The target was a YgiT-type zinc finger protein from Bacillota.

Target sequence: MNGFCEKCRDTVDYNVKMIDKKKEIKGKMILYVGKEAYCAECKEEIFVPEVRDYNLRELDTAYRKVEN

Starting antibody Fv, numbered sequentially along each chain: VH: QVQLVQSGAEVKKPGSSVKVSCKASGYTFTSGNMNWVRQAPGQGLEWIGQISPSSGSTNYNAKFQGRVTITVDKSTTTAYMELSSLRSEDTAVYFCAGRTPPGSEEEGEYWGQGTTVTVSS VL: DIQMTQSPSSLSASVGDRVTITCKASQDIKKGLAWYQQKPGKAPKFLIYYADDLAWGVPDRFSGSGSGTDFTLTISSLQPEDFATYFCQQKWKLPKTFGQGTKLEIK

Structure prediction before any mutation:
């Protein structure tokens, strides 16, 4: 797994961490388990489109389960 | 003071292999990826792959999948690129390129002088 | 793979001219773009990283701009030593890919 690290200014390997996330939508707190990507070289969090897309899908799934 | 020095020119027959070396000096060898890039006569630049000298992790261009191996020797601060099953279209100048640490004085990307590999039938 | 298309493929200019070279990515690469200068028989020389940051030792007549898909290299007042071929390279996604090059010739 590789992605662009702005601190390293290069495409590097990254590690994925599973983390509890929350988001307020229409006054409700939606809890879900998401991912964060960290540069294997400098350890800073990096933007990875696939990780963002995973988190959006998990958020959508969690929101749909909140049936009020 | 940053210097990358590559091994000398090679003439190879189709089907053989070539291994090019790249000796780095003047910076912390493990601070950034080592890249390999080639340029065919009169053509543009083509990325072959990269290696993290600290972890040994590699990433290759799929075009070279199964034919390229990139390695490092940390004790000699030398990177190697081996290309097998050579064809005439592999005739090119092969470059290594190293990266100095982000935020350092003289931060940048530094290239070796190039190694000409000629594959003739 | 991300394709990088440079414009123009070649141009002629005079010492003292302002020169602009463009590079277009086939998809969003944010600011993950570098520029290189190459003279015949030599290795490429690193000019600009992260779209607009000058590498150490590069004259300030060189500048870069852009993000996303559209990028520009500008030489504000052309010098005799600037006649060369210029390449962009995206580093956003593997494989790293180069533009086809822009040859800058003396008029």
């Amino acid at each position: 797994m590789n992605g662009f690290c702005e601190k390293c200014r290069d495409t590097v390997d990254y590690n994925v961490k599973m983390i509890d996330k929350k988001k307020e939508i229409k006054g409700k707190m939606i809890l879900y388990v998401g991912k964060e990507a960290y540069c294997a070289e400098c350890k800073e969090e990096i933007f990875v489109p696939e990780v963002r897309d995973y988190n959006l899908r998990e958020l959508d799934t969690a929101y749909r389960k909140v049936e009020n | 003071q940053v210097q990358l020095v590559q091994s000398g020119a090679e003439v190879k027959k189709p089907g053989s292999s070539v291994k090019v070396s790249c000796k780095a000096s003047g910076y912390t060898f493990t601070s950034g990826n080592m890249n390999w890039v080639r340029q065919a006569p009169g053509q543009g630049l083509e990325w072959i792959g990269q290696i993290s000298p600290s972890s040994g992790s590699t990433n290759y261009n799929a075009k070279f999948q199964g034919r390229v191996t990139i390695t490092v020797d940390k004790s000699t601060t030398t990177a190697y690129m081996e290309l097998s099953s050579l064809r005439s279209e592999d005739t090119a100048v092969y470059f290594c390129a190293g990266r100095t640490p982000p935020g350092s004085e003289e931060e940048g990307e530094y290239w070796g002088q190039g190694t000409t590999v000629t594959v003739s039938s | 793979d991300i394709q990088m298309t440079q414009s123009p493929s070649s141009l002629s200019a005079s010492v003292g001219d302002r020169v602009t070279i463009t590079c277009k990515a086939s998809q969003d690469i944010k600011k993950g773009l570098a520029w290189y200068q190459q003279k015949p028989g030599k290795a490429p020389k690193f000019l600009i990283y992260y779209a607009d940051d000058l590498a150490w030792g590069v004259p300030d007549r060189f500048s870069g701009s852009g993000s996303g898909t559209d990028f520009t290299l500008t030489i504000s007042s052309l010098q005799p030593e600037d006649f060369a071929t210029y390449f962009c390279q995206q580093k956003w996604k593997l494989p790293k890919t180069f533009g086809q090059g822009t040859k800058l010739e003396i008029k």

All structures and outcomes here came from computational prediction, and none was confirmed by experiment.

The first candidate, heavy-chain N33R/N59Q, was inferior to the starting sequence by the score. In CDR-H1, N33 had hydrogen bonded to target D10 and the backbone of target T11. Arginine kept only the backbone bond and lay against target V12. In CDR-H2, Q59 bonded to target D13 in place of N2. The long arginine may have fitted poorly, but the two effects could not be separated.

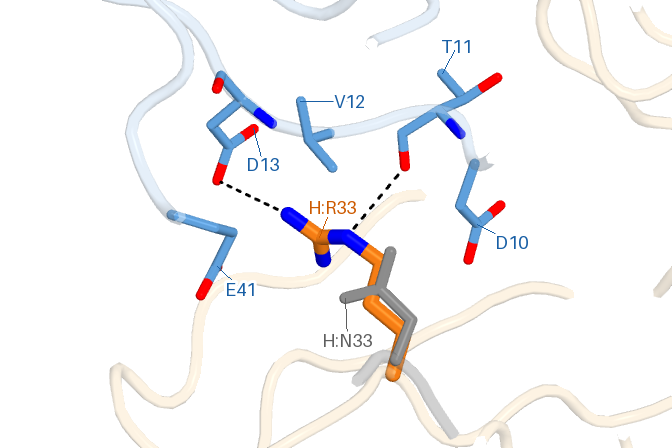
Heavy-chain N33R near target D10, T11, V12, D13 and E41, with the old side chain gray, the new one orange and target residues blue. Only one of the repeated predictions is pictured each time, with dashes for its possible hydrogen bonds; the description keeps to bonds found in a majority of the models.

Light-chain L94Q, in CDR-L3, was predicted to diminish binding. Leucine had packed against target N2 and T11. Glutamine hydrogen bonded to both and still rested on T11, but heavy-chain N33 lost its bonds to target D10 and T11. A buried amide has to give up its water, so its new bonds may not have repaid the loss of a nonpolar contact.

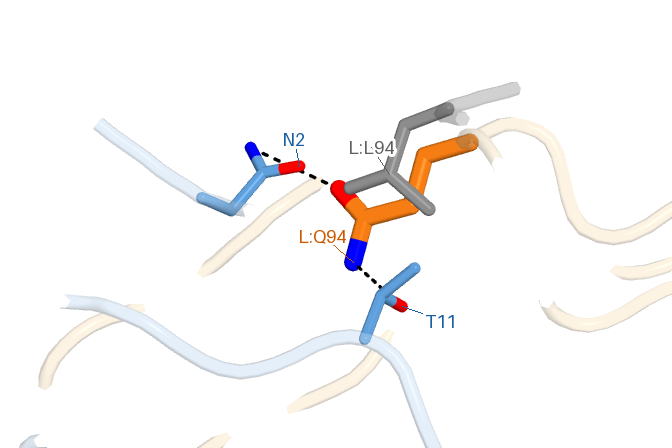
Light-chain L94Q with target N2 and T11.

With heavy-chain S52E and light-chain K91Y, the modelled interface deteriorated. S52 in CDR-H2 had hydrogen bonded to target E41. Glutamate made more extensive contact and bonded to the backbone of target D13, but it placed a negative charge beside both D13 and E41. Y91 in CDR-L3 kept the backbone bond to target T11 and packed on F4 and D10. Adding an acid and removing a base near these target carboxylates probably outweighed the extra packing.

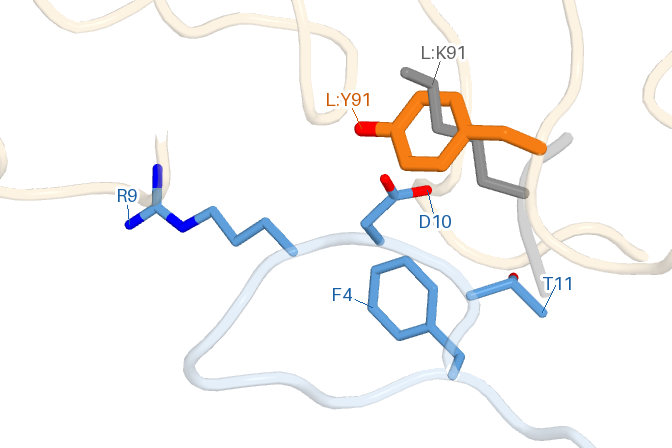
Light-chain K91Y with target F4, R9, D10 and T11.

Heavy-chain E106H with light-chain W92Y/K93N left the score essentially unchanged. Heavy-chain position 106 made no lasting contact with either side chain, and light-chain position 93 only grazed target T11. Y92 covered target F4 as tryptophan had and added a backbone bond to T11, while heavy-chain N33 lost its bond to target D10. The smaller ring seemed an adequate substitute.

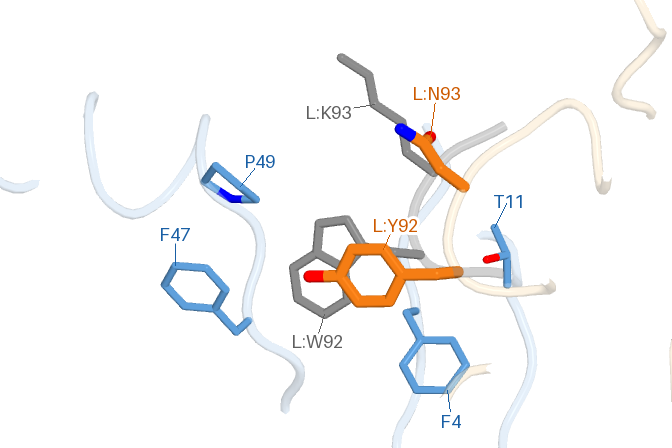
Light-chain W92Y/K93N with target F4, T11, F47 and P49.

Heavy-chain S54N/R99K with light-chain D53A was about as likely to bind as the parent sequence, by the model. N54 preserved serine's hydrogen bond to target E41. In CDR-H3, R99 had only brushed target C8 and R9, whereas lysine packed on D10. Alanine removed the salt bridge from light-chain D53 to target R9, so either that bridge mattered little or the other mutations compensated.

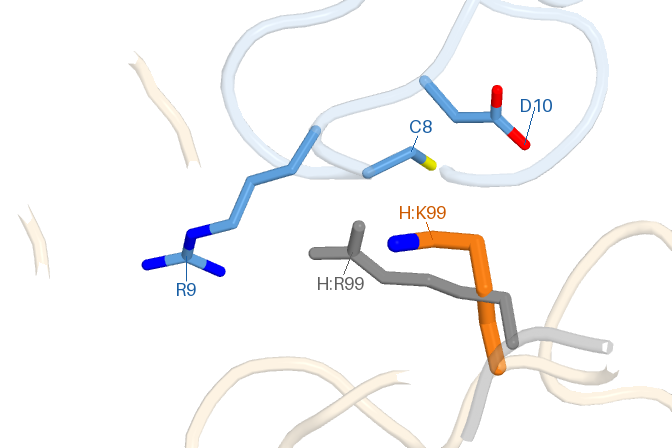
Heavy-chain R99K with target C8, R9 and D10.

Light-chain W92M made no appreciable difference to predicted binding. Methionine took over the packing against target F4, and its backbone bonded to target T11. Together with the tyrosine variant, this suggested that the position could cover F4 with a sizeable hydrophobic side chain, aromatic or not.

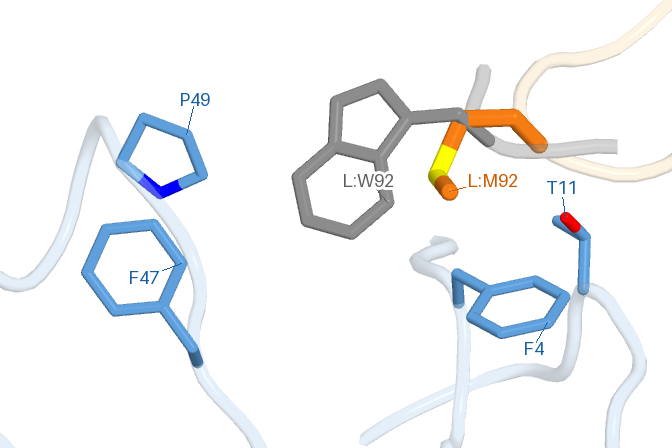
Light-chain W92M with target F4, T11, F47 and P49.

The modelled interface also held steady under heavy-chain G103D with light-chain D53S/W92Y. S53 gave up the salt bridge to target R9, and D103, at a CDR-H3 position previously out of contact, formed one instead. The arginine had in effect changed partners. Y92 again packed on target F4 and made a backbone bond to T11.

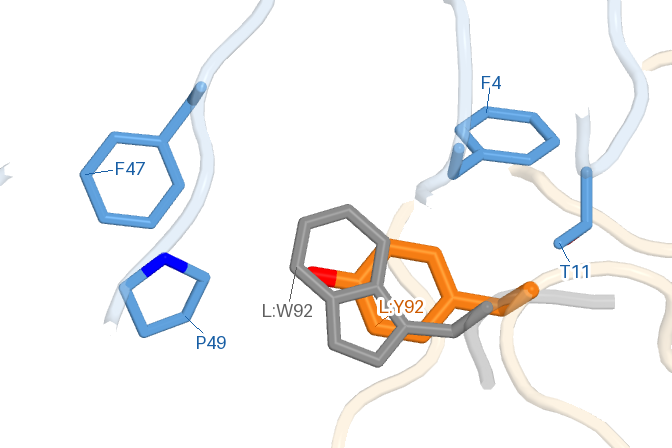
Light-chain W92Y with target F4, T11, F47 and P49.

Heavy-chain G32S with light-chain Y49Q was superior by the score and became the parent sequence. S32 in CDR-H1 lightly touched target E41, where glycine had made no steady contact. Framework Q49 packed on target R9 as tyrosine had, and light-chain D53 now packed there too. Light-chain W92 gained a backbone bond to target T11, while heavy-chain N33 lost its bonds to D10 and T11. A slimmer neighbour may have let R9 settle better, but these mixed changes did not clearly explain the gain.

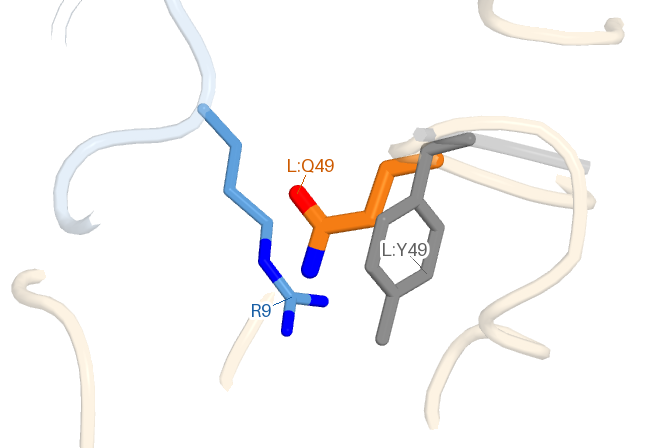
Light-chain Y49Q with target R9.

Light-chain Q49E/Y50Q/L94Y was far less likely to bind, by the model. In the parent sequence, Q49 had lain against target R9, and L94 against target N2 and T11. Y50 in CDR-L2 had spanned target F4, E6 and R9 and hydrogen bonded to E6. The candidate could not be placed reliably on the target, so its contacts were unknown. Altering three packing residues together may have removed too much support, and the parent sequence was retained.

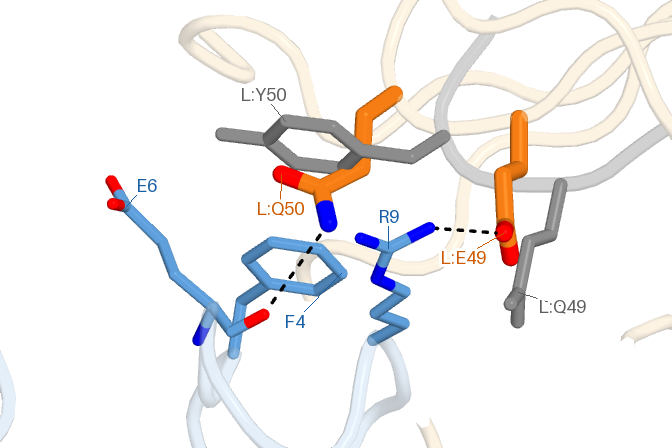
Light-chain Y50Q/Q49E with target F4, E6 and R9.

Taken alone, light-chain K93N scored level with the parent sequence. Both side chains merely skimmed target T11. Elsewhere, the backbone of heavy-chain N33 gained a bond to target E41, and heavy-chain N59 lost its bonds to target N2 and D13. The lysine's charge appeared dispensable at this edge of the interface.

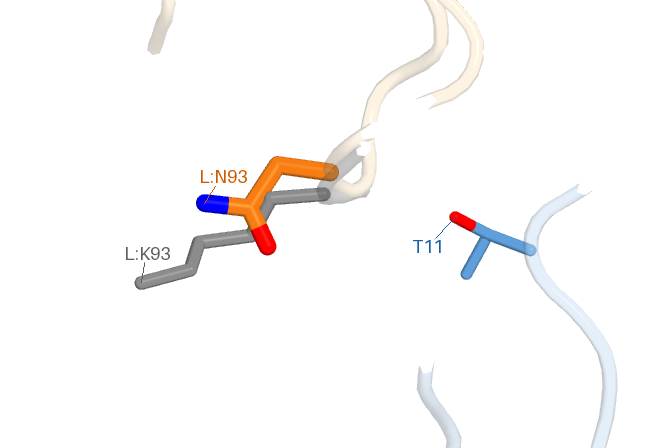
Light-chain K93N with target T11.

Light-chain G32A, in CDR-L1, was predicted to boost binding and was carried forward. Glycine had hardly reached target F4, whereas alanine packed against the ring. Light-chain K91 also met F4, heavy-chain R99 packed on target R9, and heavy-chain N33 regained its bond to the target T11 backbone. Light-chain D53 lost its packing on R9, and light-chain W92 its backbone bond to T11. The added methyl group probably filled a small hydrophobic gap and may also have steadied the loop.

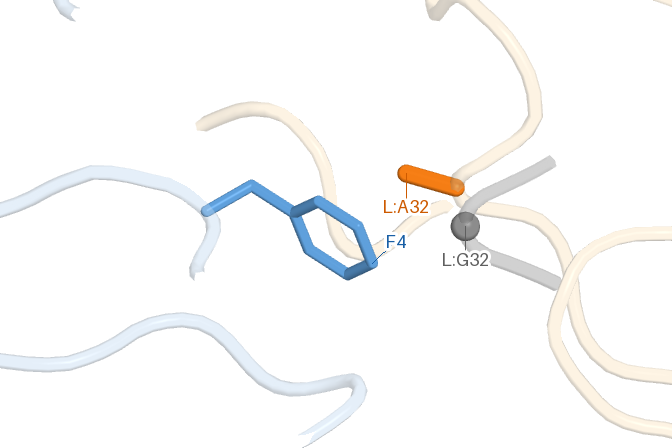
Light-chain G32A with target F4.

The modelled interface improved with heavy-chain N33Q/S52T/E105K, which became the next parent sequence. Q33, one methylene longer than asparagine, kept the bond to the target T11 backbone while packing on and bonding to target E41. T52 bonded to target D13 in place of E41. Heavy-chain R99 left target C8 and R9 to form salt bridges with D10 and E41, and light-chain K91 moved its packing from target F4 to D10.

Position 105 made no steady contact before or after, although its charge reversal may have suited the acidic surface at a distance. Better pairing with the target's carboxylates was a plausible reason for the gain, but no single mutation could be credited.

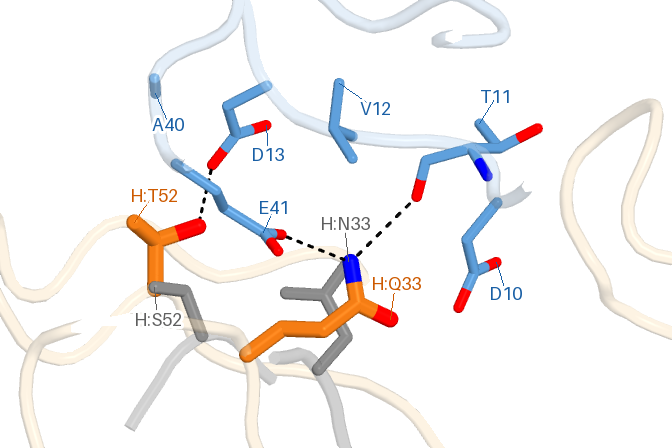
Heavy-chain N33Q/S52T with target D10, T11, V12, D13, A40 and E41.

Light-chain D53N had a neutral effect on predicted binding. The salt bridge to target R9 gave way to a glancing contact. Because this mutation stood alone, it supported the earlier hint that the bridge contributed little, as is common for ion pairs that compete with water. The parent sequence kept its aspartate.

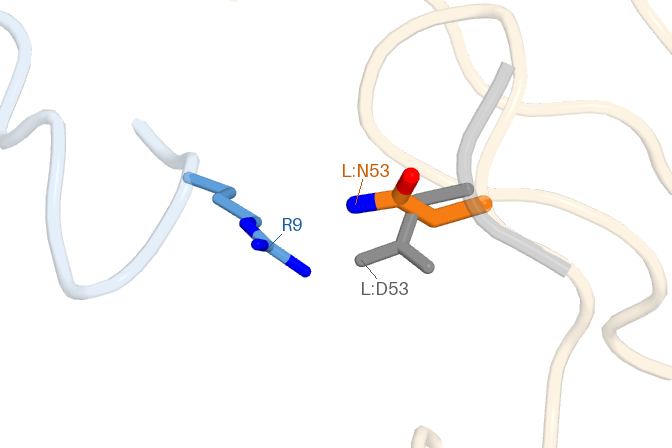
Light-chain D53N with target R9.

Light-chain K91D was predicted to diminish binding sharply. By now, lysine both packed on target D10 and formed a salt bridge with it. Aspartate retained a backbone bond to target T11 but set a like charge beside D10. Heavy-chain Q33 shifted from target E41 to D10, and heavy-chain R99 lost its bridge to E41. Turning attraction into repulsion apparently disturbed the polar network across both chains.

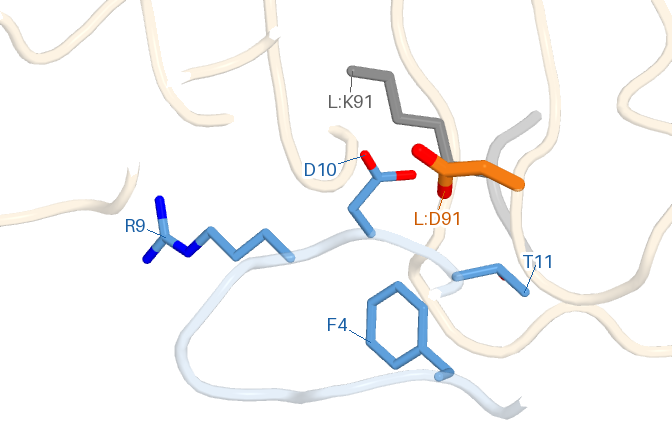
Light-chain K91D with target F4, R9, D10 and T11.

Heavy-chain Q33Y/R99I was greatly inferior by the score. Y33 bonded to target D10 and packed on D10, V12 and E41, but it lacked glutamine's hydrogen bonds to the T11 backbone and E41. I99 scarcely reached target D10, and both of arginine's salt bridges disappeared. Packing seemed a poor replacement for polar and charged partners here, although each mutation's share was unknown.

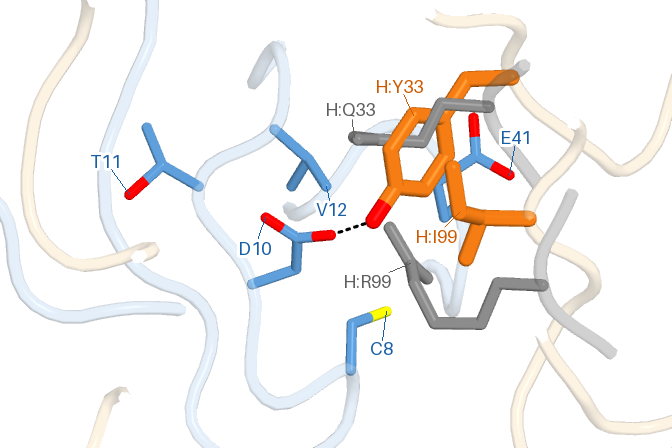
Heavy-chain Q33Y/R99I with target C8, D10, T11, V12 and E41.

By the model, light-chain L94F was less likely to bind. Phenylalanine touched target N2 and T11 just as leucine had, but heavy-chain Q50 lost its bond to the T11 backbone. The ring may have crowded the site. Since glutamine had also fared poorly, and tyrosine had been part of a much inferior combination, the position seemed to need leucine's size as well as its nonpolar character.

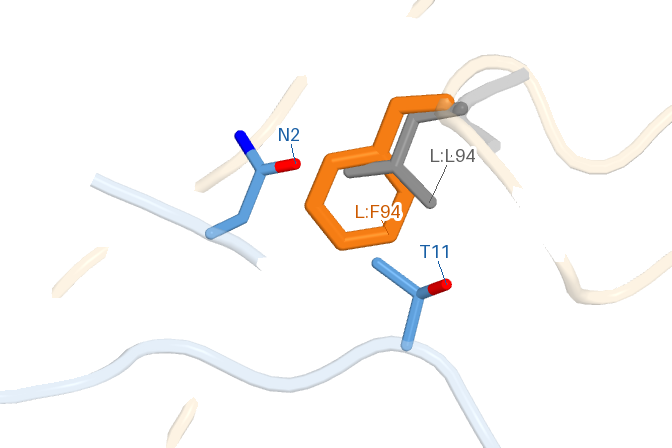
Light-chain L94F with target N2 and T11.

Light-chain Y50L caused the modelled interface to deteriorate. Leucine still packed on target F4, E6 and R9 but could not hydrogen bond to E6. Heavy-chain Q33 lost contact with target E41, heavy-chain T52 lost its bond to target D13, and heavy-chain R99 came close to the like-charged target R9. Tyrosine's combination of a flat ring and a hydroxyl probably helped hold the whole antibody in position.

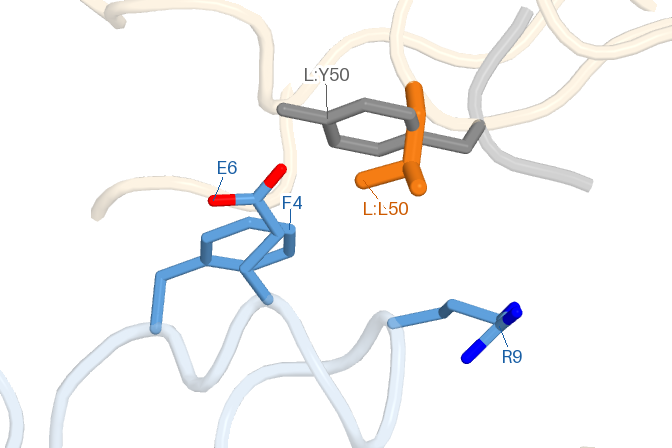
Light-chain Y50L with target F4, E6 and R9.

The best design overall carried heavy-chain G32S/N33Q/S52T/E105K and light-chain G32A/Y49Q. It was far superior to the starting sequence by the score, and its interface was predicted with confidence.

Final sequence: VH: QVQLVQSGAEVKKPGSSVKVSCKASGYTFTSSQMNWVRQAPGQGLEWIGQITPSSGSTNYNAKFQGRVTITVDKSTTTAYMELSSLRSEDTAVYFCAGRTPPGSKEEGEYWGQGTTVTVSS VL: DIQMTQSPSSLSASVGDRVTITCKASQDIKKALAWYQQKPGKAPKFLIQYADDLAWGVPDRFSGSGSGTDFTLTISSLQPEDFATYFCQQKWKLPKTFGQGTKLEIK

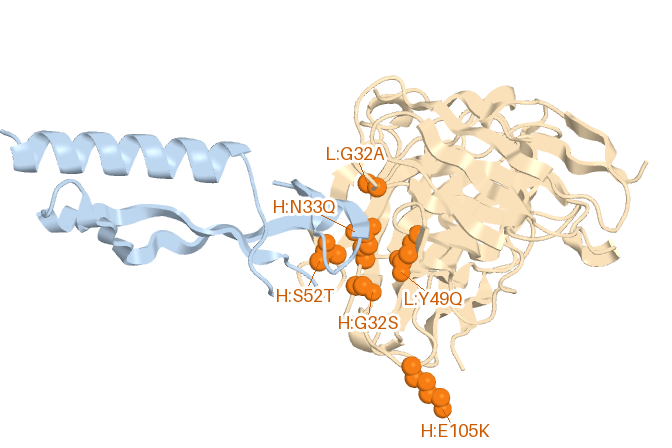
The whole final complex, with the target pale blue, the antibody pale orange and the side chains that differ from the start as orange spheres.

The predictions favored a binder that met the target's acidic residues with positive charges and neutral hydrogen bond donors. Light-chain K91 and K96 and heavy-chain R99 paired with target D10, while heavy-chain R99 and Q33 engaged target E41. Heavy-chain T52, S57 and N59 bonded to target D13, and heavy-chain Q33 and Q50 held the target T11 backbone.

Around this polar core, the predictions favored well-fitted packing: alanine at light-chain 32 and a large hydrophobic residue at light-chain 92 against target F4, tyrosine at light-chain 50 across target F4, E6 and R9, and leucine at light-chain 94 against target N2 and T11. Light-chain Q49 on target R9 and heavy-chain P102 on target K7 and C8 completed the surface, while light-chain 53 and 93 tolerated change.

The clearest things to avoid were an acid at light-chain 91, loss of the tyrosine at light-chain 50, and a polar or bulkier residue at light-chain 94. On evidence from combined mutations only, the predictions also disfavored an acid at heavy-chain 52, a large side chain at heavy-chain 33, and loss of the positive charge at heavy-chain 99.